# Single swaps in a minibinder against a DUF2958 domain-containing protein

The target was a DUF2958 domain-containing protein from Bacteroides uniformis.

Target sequence: MCRLMTTQLAEALEGYPLYSQDGKGKEAVCRAVFALGPVRWFILEGNREDDDVILFGIVVGLMEDEYGYISLNELSDVELDLSAQGIGKLQVRQQ

Starting binder sequence: RFVRFLKNKETGSLSFYIDEKNGNRREKKKKRLKIKSSVLKSHGIAVENYIQIDEEEAKKLLEEGKYEEVDL

Backbone model:
């Protein structure tokens, strides 16, 4: 499992498998928030699937807000390289 | 917009609510979301804690005048 699969995340997703909040719309309960720079991932649901976790949520801070599926392994591998600005490389963090 | 943010004018505390009216997110958004570094260059770094509220609570807070809606 990747660096983002913590006990905190596992507990937040307990009882919230994929599709568990279908139809709730604005009444859906956010279970976890990830961030990288201006981008936020508001996580609603998730399943463990083999050696990964497949999340469903809302991505905010790009061109438009988008619902969609997110691989936890892929999320943990995203880098934002700000070395030219004297900051270094940033990775996704859970809030 | 599917997520809207409120900021406490005195403390700077941030809250958010989901503003999605259709309930059809599965049918519209079946795709895996990808992140490209080019879109991440635009702005500074923010690490914040967010408190979820519902839309009715957000309207009440805005009417009371202690909070303002912000773009994040």
């Amino acid at each position: 499992m990747c660096r983002l699969m913590t006990t905190q995340l596992a507990e937040a997703l307990e009882g919230y498998p994929l599709y568990s909040q279908d139809g709730k719309g604005k009444e859906a309960v956010c279970r976890a928030v990830f961030a990288l720079g201006p981008v936020r991932w508001f996580i609603l649901e998730g399943n463990r699937e083999d050696d990964d976790v497949i999340l469903f949520g809302i991505v905010v801070g790009l061109m438009e807000d988008e619902y969609g599926y997110i691989s936890l392994n892929e999320l943990s591998d995203v880098e934002l390289d700000l070395s030219a600005q004297g900051i270094g490389k940033l990775q996704v963090r859970q809030q | 917009r599917f997520v809207r943010f409120l900021k406490n004018k005195e403390t700077g505390s941030l809250s958010f609510y989901i503003d999605e009216k259709n309930g059809n997110r599965r049918e519209k958004k079946k795709k895996r979301l990808k992140i490209k570094s080019s879109v991440l260059k635009s702005h500074g770094i923010a690490v914040e804690n967010y408190i979820q509220i519902d839309e009715e609570e957000a309207k009440k807070l805005l009417e009371e005048g202690k909070y303002e809606e912000v773009d994040l």

All structures and effects on binding were computed rather than measured, and reflect how a structure prediction model judged the interface.

## 1. Threonine in place of Gln52

The binder's loop residue Gln52 hydrogen-bonded to the backbone of target Ala28 and Cys30 and lay against Val29 and Cys30. With threonine there, the mutant ranked far worse than the starting design, which remained the running best. The model could not place it reliably on the target. Threonine was probably too short to reproduce glutamine's hydrogen bonds.

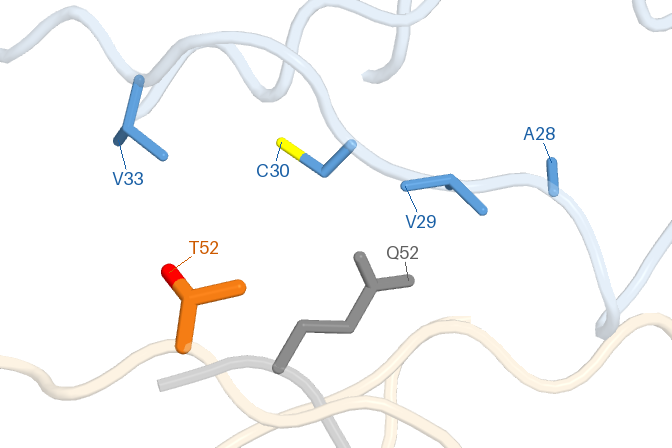
Threonine (orange) in place of Gln52 (gray), overlaid on the earlier pose, with target Ala28, Val29, Cys30 and Val33 (blue). Here and below, any dashes link polar atoms that lie close in one sampled model; the discussion ignores those that don't recur across predictions.

## 2. Tryptophan in place of Phe16

Phe16, in the binder's second strand, rested against target Cys30 and Phe42. Tryptophan made binding less likely, by the model. It kept both partners and binder Leu40 gained target Pro38, but binder Val3 and Ile18 lost target Phe42 and Ala28, respectively. The larger ring may have crowded a closely fitted patch.

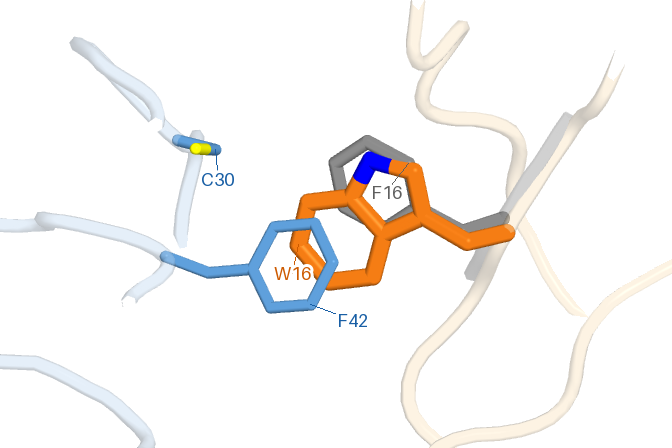
Tryptophan in place of Phe16, beside target Cys30 and Phe42.

## 3. Isoleucine in place of Tyr50

The binder's loop residue Tyr50 lay against target Arg40 and hydrogen-bonded to it. The isoleucine mutant ranked worse. Its new side chain touched target Val33 and Phe42 instead, while binder Leu72 met Arg40 and contacts shifted around binder Arg25 and Arg26. Nonpolar packing apparently did not make up for losing the ring and hydroxyl that engaged the target's arginine.

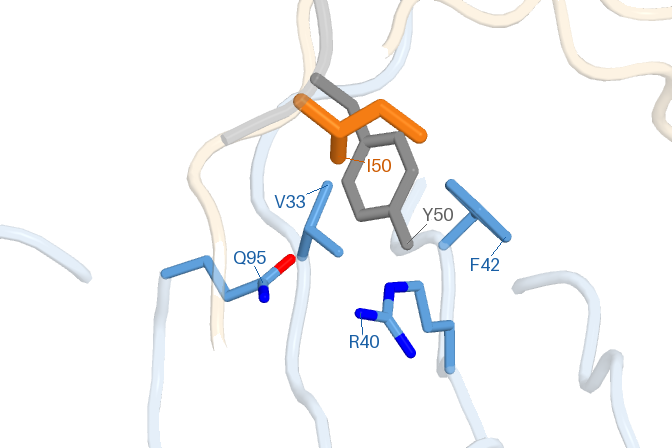
Isoleucine in place of Tyr50, with target Val33, Arg40, Phe42 and Gln95.

## 4. Tryptophan in place of Phe5

From the binder's first strand, Phe5 contacted the hydrophobic target residues Phe42 and Val60. The swap to tryptophan ranked worse, and no dependable bound arrangement emerged. Its contacts were therefore uncertain, although the bulkier indole may have fitted poorly where the phenyl ring had sat.

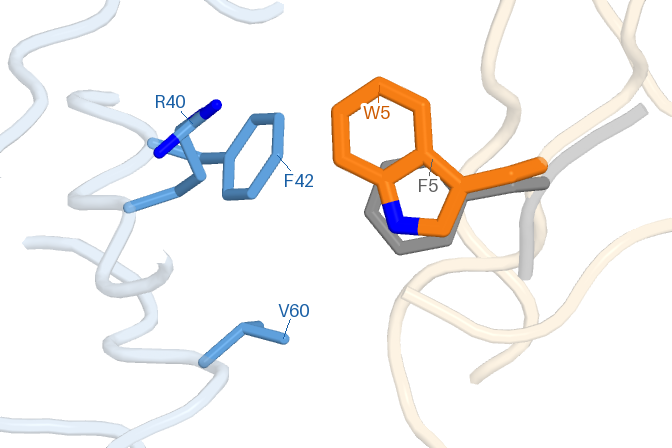
Tryptophan in place of Phe5, near target Arg40, Phe42 and Val60.

## 5. Glycine in place of Val47

Val47, in a binder loop, only grazed target Arg40 and Gln95. The model judged the glycine mutant less likely to bind. Gly47 formed a backbone hydrogen bond to target Arg40, while binder Gln52 lost its packing against target Val29. These contacts did not clearly explain the result; glycine may have made the loop too flexible.

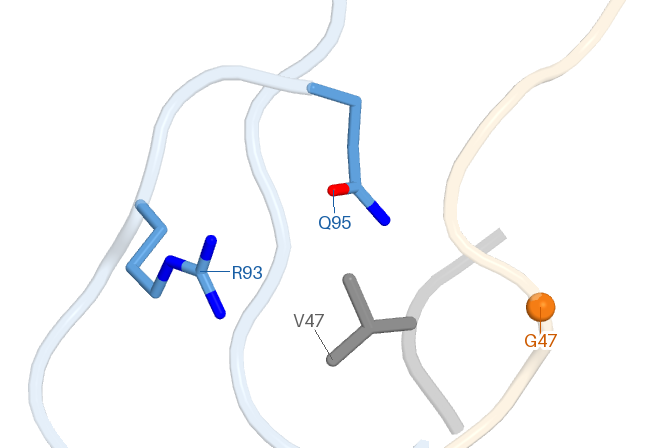
Glycine in place of Val47, with target Arg93 and Gln95.

## 6. Methionine in place of Arg26

Arg26, in the binder's first helix, formed salt bridges with target Asp22 and Glu45, hydrogen-bonded to Tyr69, and touched Tyr19, Asp22 and Phe56. Methionine at this position ranked worse. It found no lasting partner, and neighbouring binder Arg25 turned from target Tyr67 to Asp22. A neutral side chain was presumably a poor match for this acidic patch.

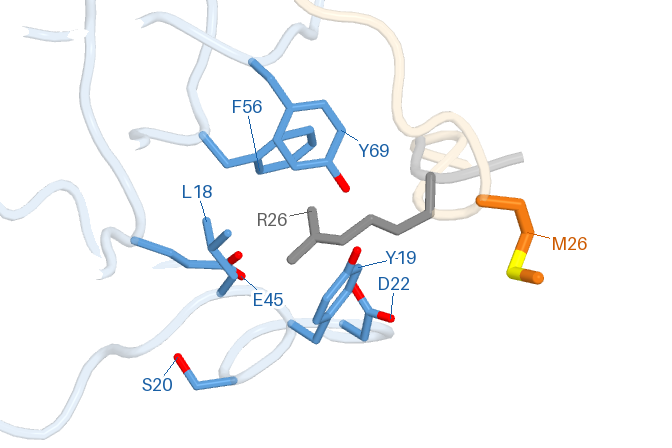
Methionine in place of Arg26, with target residues including Tyr19, Asp22, Glu45, Phe56 and Tyr69.

## 7. Alanine in place of Gln52

This swap removed the amide through which binder Gln52 bonded to the target backbone at Ala28 and Cys30. Binding became far less likely, by the model, which settled on no convincing placement. A methyl group cannot form hydrogen bonds, so the result suggested that these bonds anchored the binder.

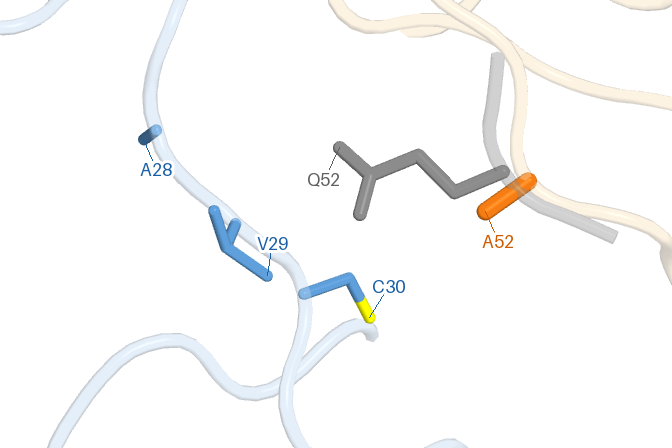
Alanine in place of Gln52, beside target Ala28, Val29 and Cys30.

## 8. Tyrosine in place of Phe16

Tyrosine added a hydroxyl to the ring of binder Phe16, which contacted target Cys30 and Phe42. The mutant ranked far worse than the running best, and its position on the target was uncertain. As with tryptophan, the site seemed to resist extra size and polarity, and burying a hydroxyl without a partner could have been especially costly.

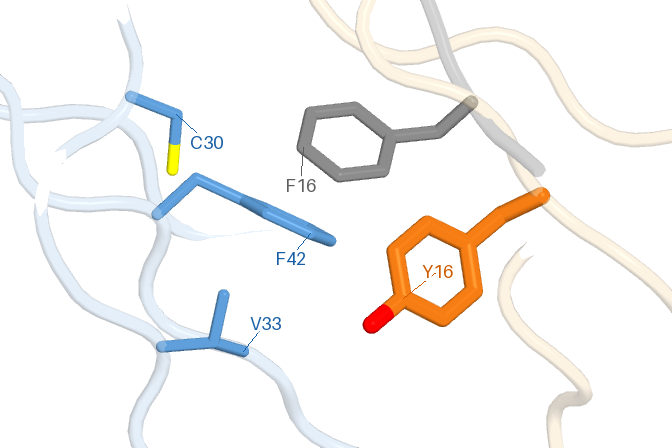
Tyrosine in place of Phe16, with target Cys30, Val33 and Phe42.

## 9. Proline in place of His43

His43 sat in a binder loop without any persistent contact with the target. With proline there, the mutant ranked better and became the running best. Pro43 nestled against target Leu82 and Ile87. Nearby, binder Leu40 gained target Pro38 and the backbone of binder Lys41 hydrogen-bonded to target Gln85, although binder Arg25 left target Tyr67. Proline probably supplied a nonpolar surface while stiffening the loop in a useful shape.

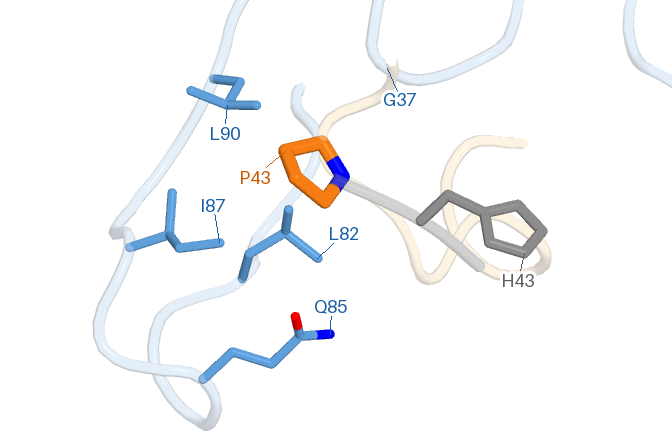
Proline in place of His43, with the old binder overlaid on the new pose, near target Gly37, Leu82, Gln85, Ile87 and Leu90.

## 10. Methionine in place of Phe2

Near the binder's amino terminus, Phe2 touched target Ile58, Asp65, Glu66 and Tyr67, and its backbone hydrogen-bonded to Asp65. Methionine left the ranking essentially unchanged and was not kept. It made the same contacts, suggesting that a flexible nonpolar chain could cover this surface about as well as a ring.

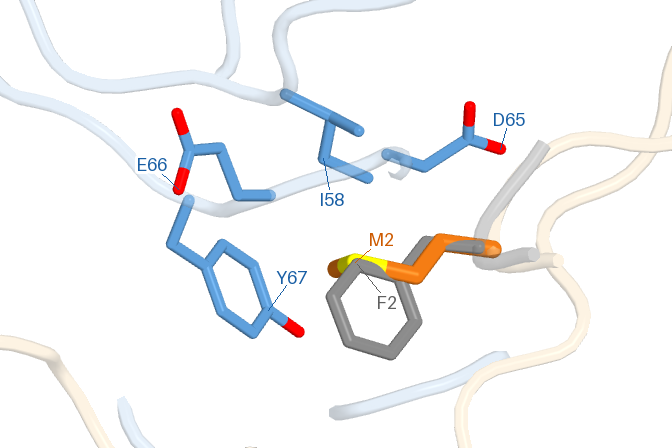
Methionine in place of Phe2, with target Ile58, Asp65, Glu66 and Tyr67.

## 11. Tryptophan in place of Gly23

The binder's loop residue Gly23 made only glancing contact with target Gly25. The tryptophan mutant was more likely to bind, by the model, and Trp23 joined Pro43 in the running best. The indole lay against target Leu44, Phe56, Ile58 and Tyr67, probably filling a hydrophobic site that glycine could not reach. Target Lys26 also gained a salt bridge with binder Asp19 and packing with binder Lys21. Binder Glu20 lost target Tyr67, and binder Lys31 lost its backbone hydrogen bond to target Tyr69, but the gains apparently outweighed these losses.

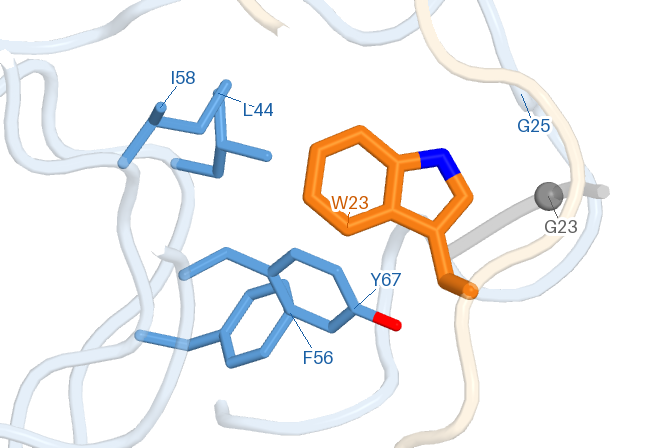
Tryptophan in place of Gly23, with the old binder overlaid on the new pose, among target Gly25, Leu44, Phe56, Ile58 and Tyr67.

## 12. Phenylalanine in place of Leu40

Leu40, in a binder loop, contacted target Pro38, Val39 and Leu80. The phenylalanine mutant ranked about level with the running best, so leucine stayed. The ring kept those partners and also reached target Leu36 and Leu62. The patch seemed to have room for either residue, and the added contact brought no predicted benefit.

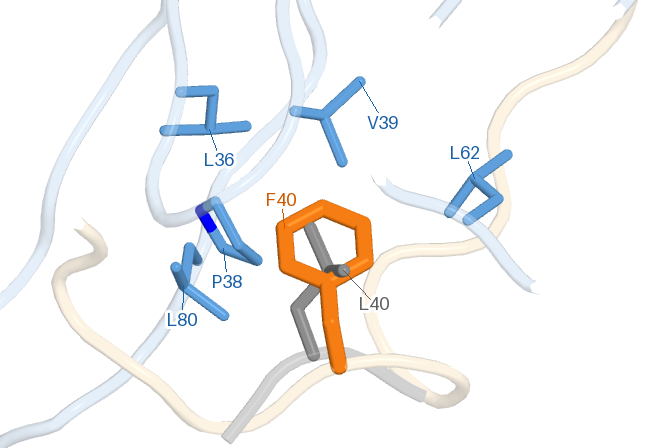
Phenylalanine in place of Leu40, with target Leu36, Pro38, Val39, Leu62 and Leu80.

## 13. Methionine in place of Phe2, with Trp23 present

In the running best, binder Phe2 still touched target Ile58, Asp65, Glu66 and Tyr67, with a backbone hydrogen bond to Asp65. This time methionine ranked better and was carried forward with Trp23 and Pro43. Its contacts matched those of phenylalanine and so did not explain the gain. Because binder Trp23 also touched target Ile58 and Tyr67, a flexible methionine may have shared that surface more easily, which would fit its lack of effect earlier.

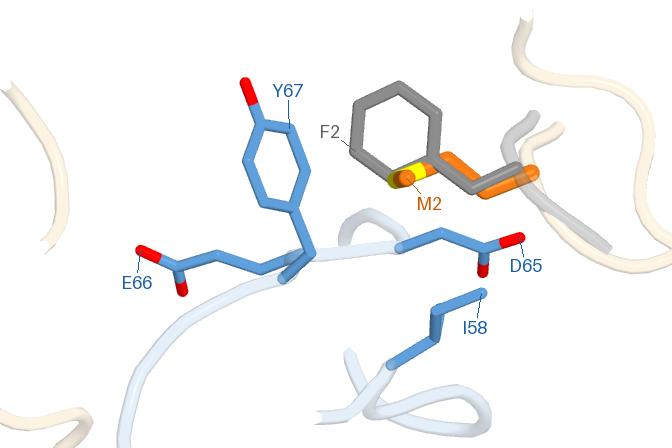
Methionine in place of Phe2, beside target Ile58, Asp65, Glu66 and Tyr67.

## 14. Glutamate in place of Gln52

Binder Gln52 still hydrogen-bonded to the backbone of target Ala28 and Cys30 and touched Val29. Glutamate, similar in shape but negatively charged, ranked far worse. It lay against target Val29 and Cys30 and kept the bond to Cys30, but lost the one to Ala28; contacts elsewhere were both gained and lost. Unlike an amide, a carboxylate cannot donate a hydrogen bond to a backbone carbonyl. Together with threonine and alanine, this suggested that the site needed both glutamine's reach and its ability to donate and accept.

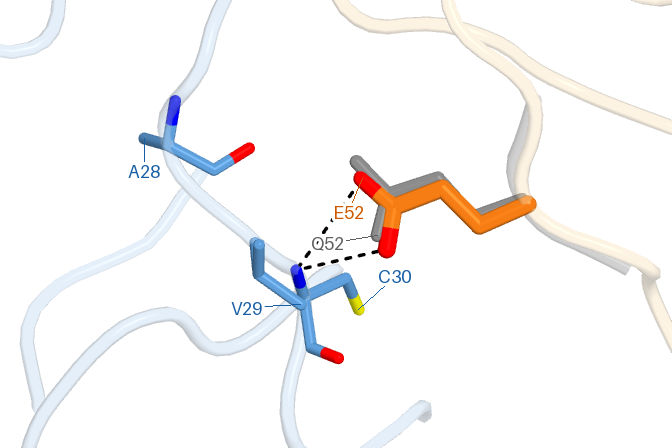
Glutamate in place of Gln52, with target Ala28, Val29 and Cys30.

## 15. Methionine in place of Phe16

This swap put a flexible chain where binder Phe16 met target Cys30 and Phe42. The model found the mutant about as likely to bind as the running best, and phenylalanine was retained. Met16 touched only target Phe42. Set against tryptophan and tyrosine, which were tried on the starting design, it implied that modest size and nonpolar character mattered more than aromaticity.

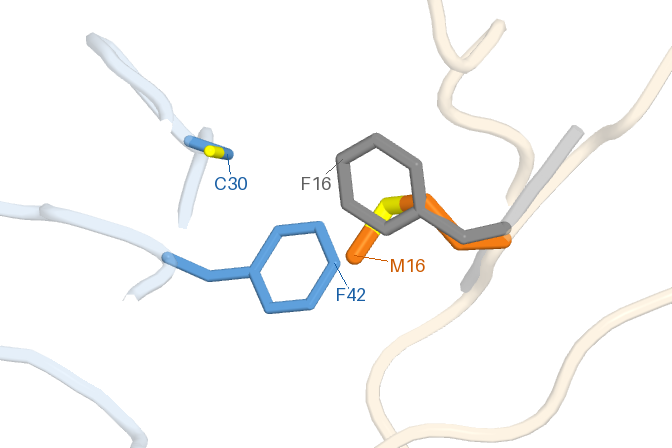
Methionine in place of Phe16, near target Cys30 and Phe42.

## 16. Tyrosine in place of Arg32

In the running best, the binder's loop residue Arg32 leaned on target Tyr69. Tyrosine there ranked worse. It spread across target Ile54, Tyr69, Ile70 and Ser71, while binder Lys29 lost contact with Tyr69. Arginine's long, charged side chain may have better suited the surroundings of target Glu74, its salt-bridge partner in the starting design, although the running best lacked that bridge.

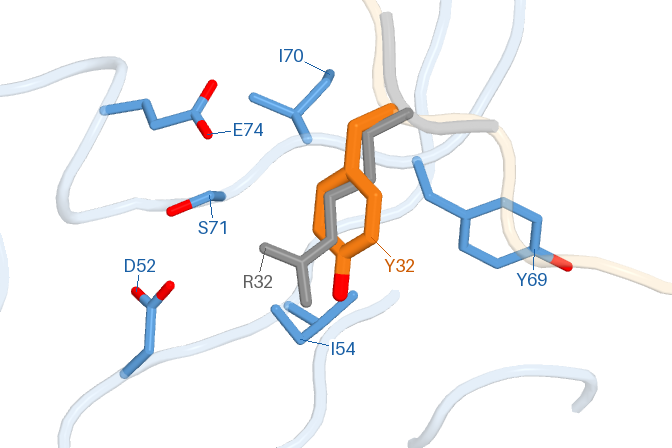
Tyrosine in place of Arg32, with target Asp52, Ile54, Tyr69, Ile70, Ser71 and Glu74.

## 17. Lysine in place of Arg32

Lysine preserved the charge of binder Arg32, which lay against target Tyr69. By the model, this mutant was less likely to bind. Lys32 merely brushed target Glu74, binder Lys29 again lost target Tyr69, and binder Leu33 lost target Tyr67 and Gly68, though binder Lys31 gained a salt bridge with target Glu66. Charge alone thus seemed insufficient, and arginine's reach and flat guanidinium group may have helped to seat this segment.

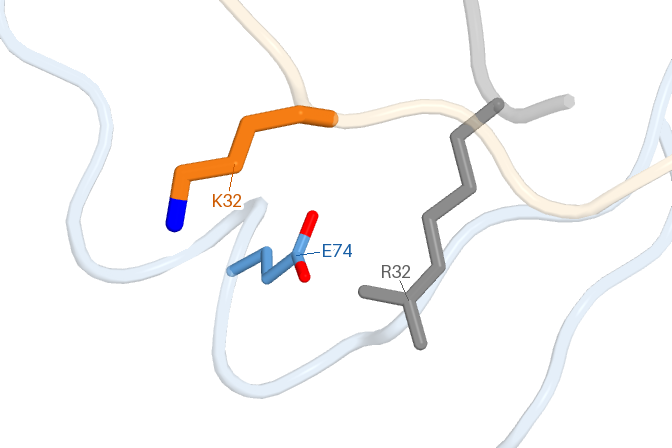
Lysine in place of Arg32, with the old binder overlaid on the new pose, near target Glu74.

## 18. Phenylalanine in place of Leu33

The binder's loop residue Leu33 touched target Val59, Glu66, Tyr67, Gly68 and Ile70, and shared a backbone hydrogen bond with Tyr69. The swap to phenylalanine ranked worse, although all of these contacts survived. Elsewhere, binder Lys29 and Glu55 lost packing against target Tyr69 and Lys26, respectively, while binder Glu20 and Arg32 gained polar contacts. The cause was not evident, but the larger ring may have nudged the binder out of its preferred seating.

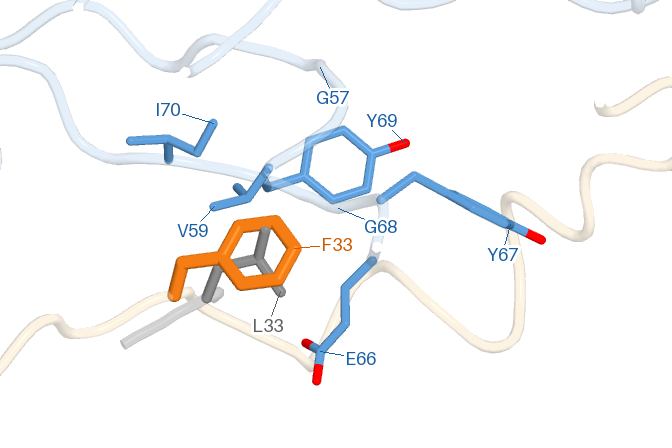
Phenylalanine in place of Leu33, with target residues including Val59, Glu66, Tyr67, Gly68, Tyr69 and Ile70.

## 19. Proline in place of Asp19

Asp19, in a binder loop, formed a salt bridge with target Lys26. Proline made binding far less likely, by the model. Pro19 had no consistent partner, and binder Ile18 and Lys21 lost target Ala28 and Lys26, respectively. Binder Trp23 lost target Phe56 and picked up Lys26 and Ala28. Beyond removing the charge, proline probably bent the loop that positioned the tryptophan.

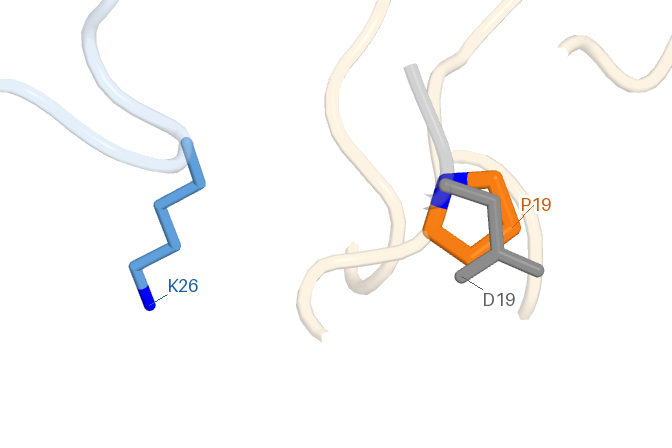
Proline in place of Asp19, beside target Lys26.

## The final design and what the predictions favored

The overall best design was mutant 13, with methionine in place of Phe2, tryptophan in place of Gly23 and proline in place of His43. It ranked far better than the starting design, and its interface was predicted with confidence.

Final binder sequence: RMVRFLKNKETGSLSFYIDEKNWNRREKKKKRLKIKSSVLKSPGIAVENYIQIDEEEAKKLLEEGKYEEVDL

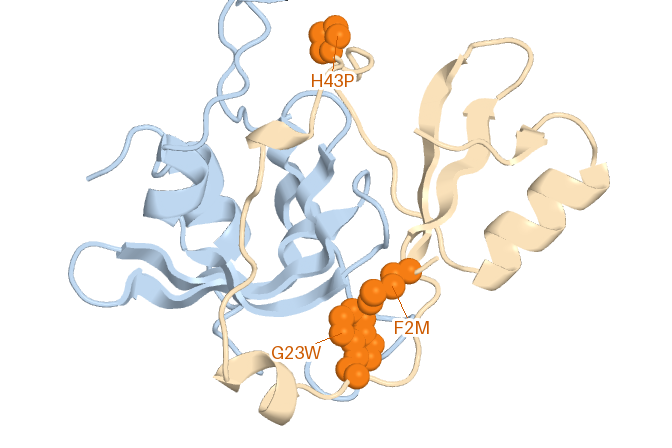
The final complex, with the target in pale blue, the binder in pale orange and the side chains that differ from the start as orange spheres.

The predictions favored a binder that covered the target's hydrophobic surface around Phe42, Ile58 and Val60 with nonpolar side chains, here Met2, Val3, Phe5, Phe16 and Ile18. Phenylalanine suited binder position 5, phenylalanine or methionine suited position 16, and methionine was preferred at position 2 only once Trp23 was present. The other gains came at binder positions that had made little or no contact: tryptophan at 23 reached target Leu44 and Phe56, and proline at 43 met target Leu82 and Ile87. Leucine was preferred at binder position 33 and was sufficient at 40.

Among the polar positions, the model strongly favored glutamine at binder position 52, bonded to the target backbone. It also preferred binder Tyr50 against target Arg40, binder Asp19 opposite target Lys26, and binder Arg32 beside target Tyr69. The patch around target Glu45 appeared to want an arginine, supplied by binder Arg26 at the start and Arg25 in the final design.

The predictions disfavored larger rings at the already packed binder positions 5, 16 and 33, loss of the amide at 52, and methionine at 26. Glycine at 47 and proline at 19 were also swaps to avoid, probably because they disturbed loops that presented other side chains to the target.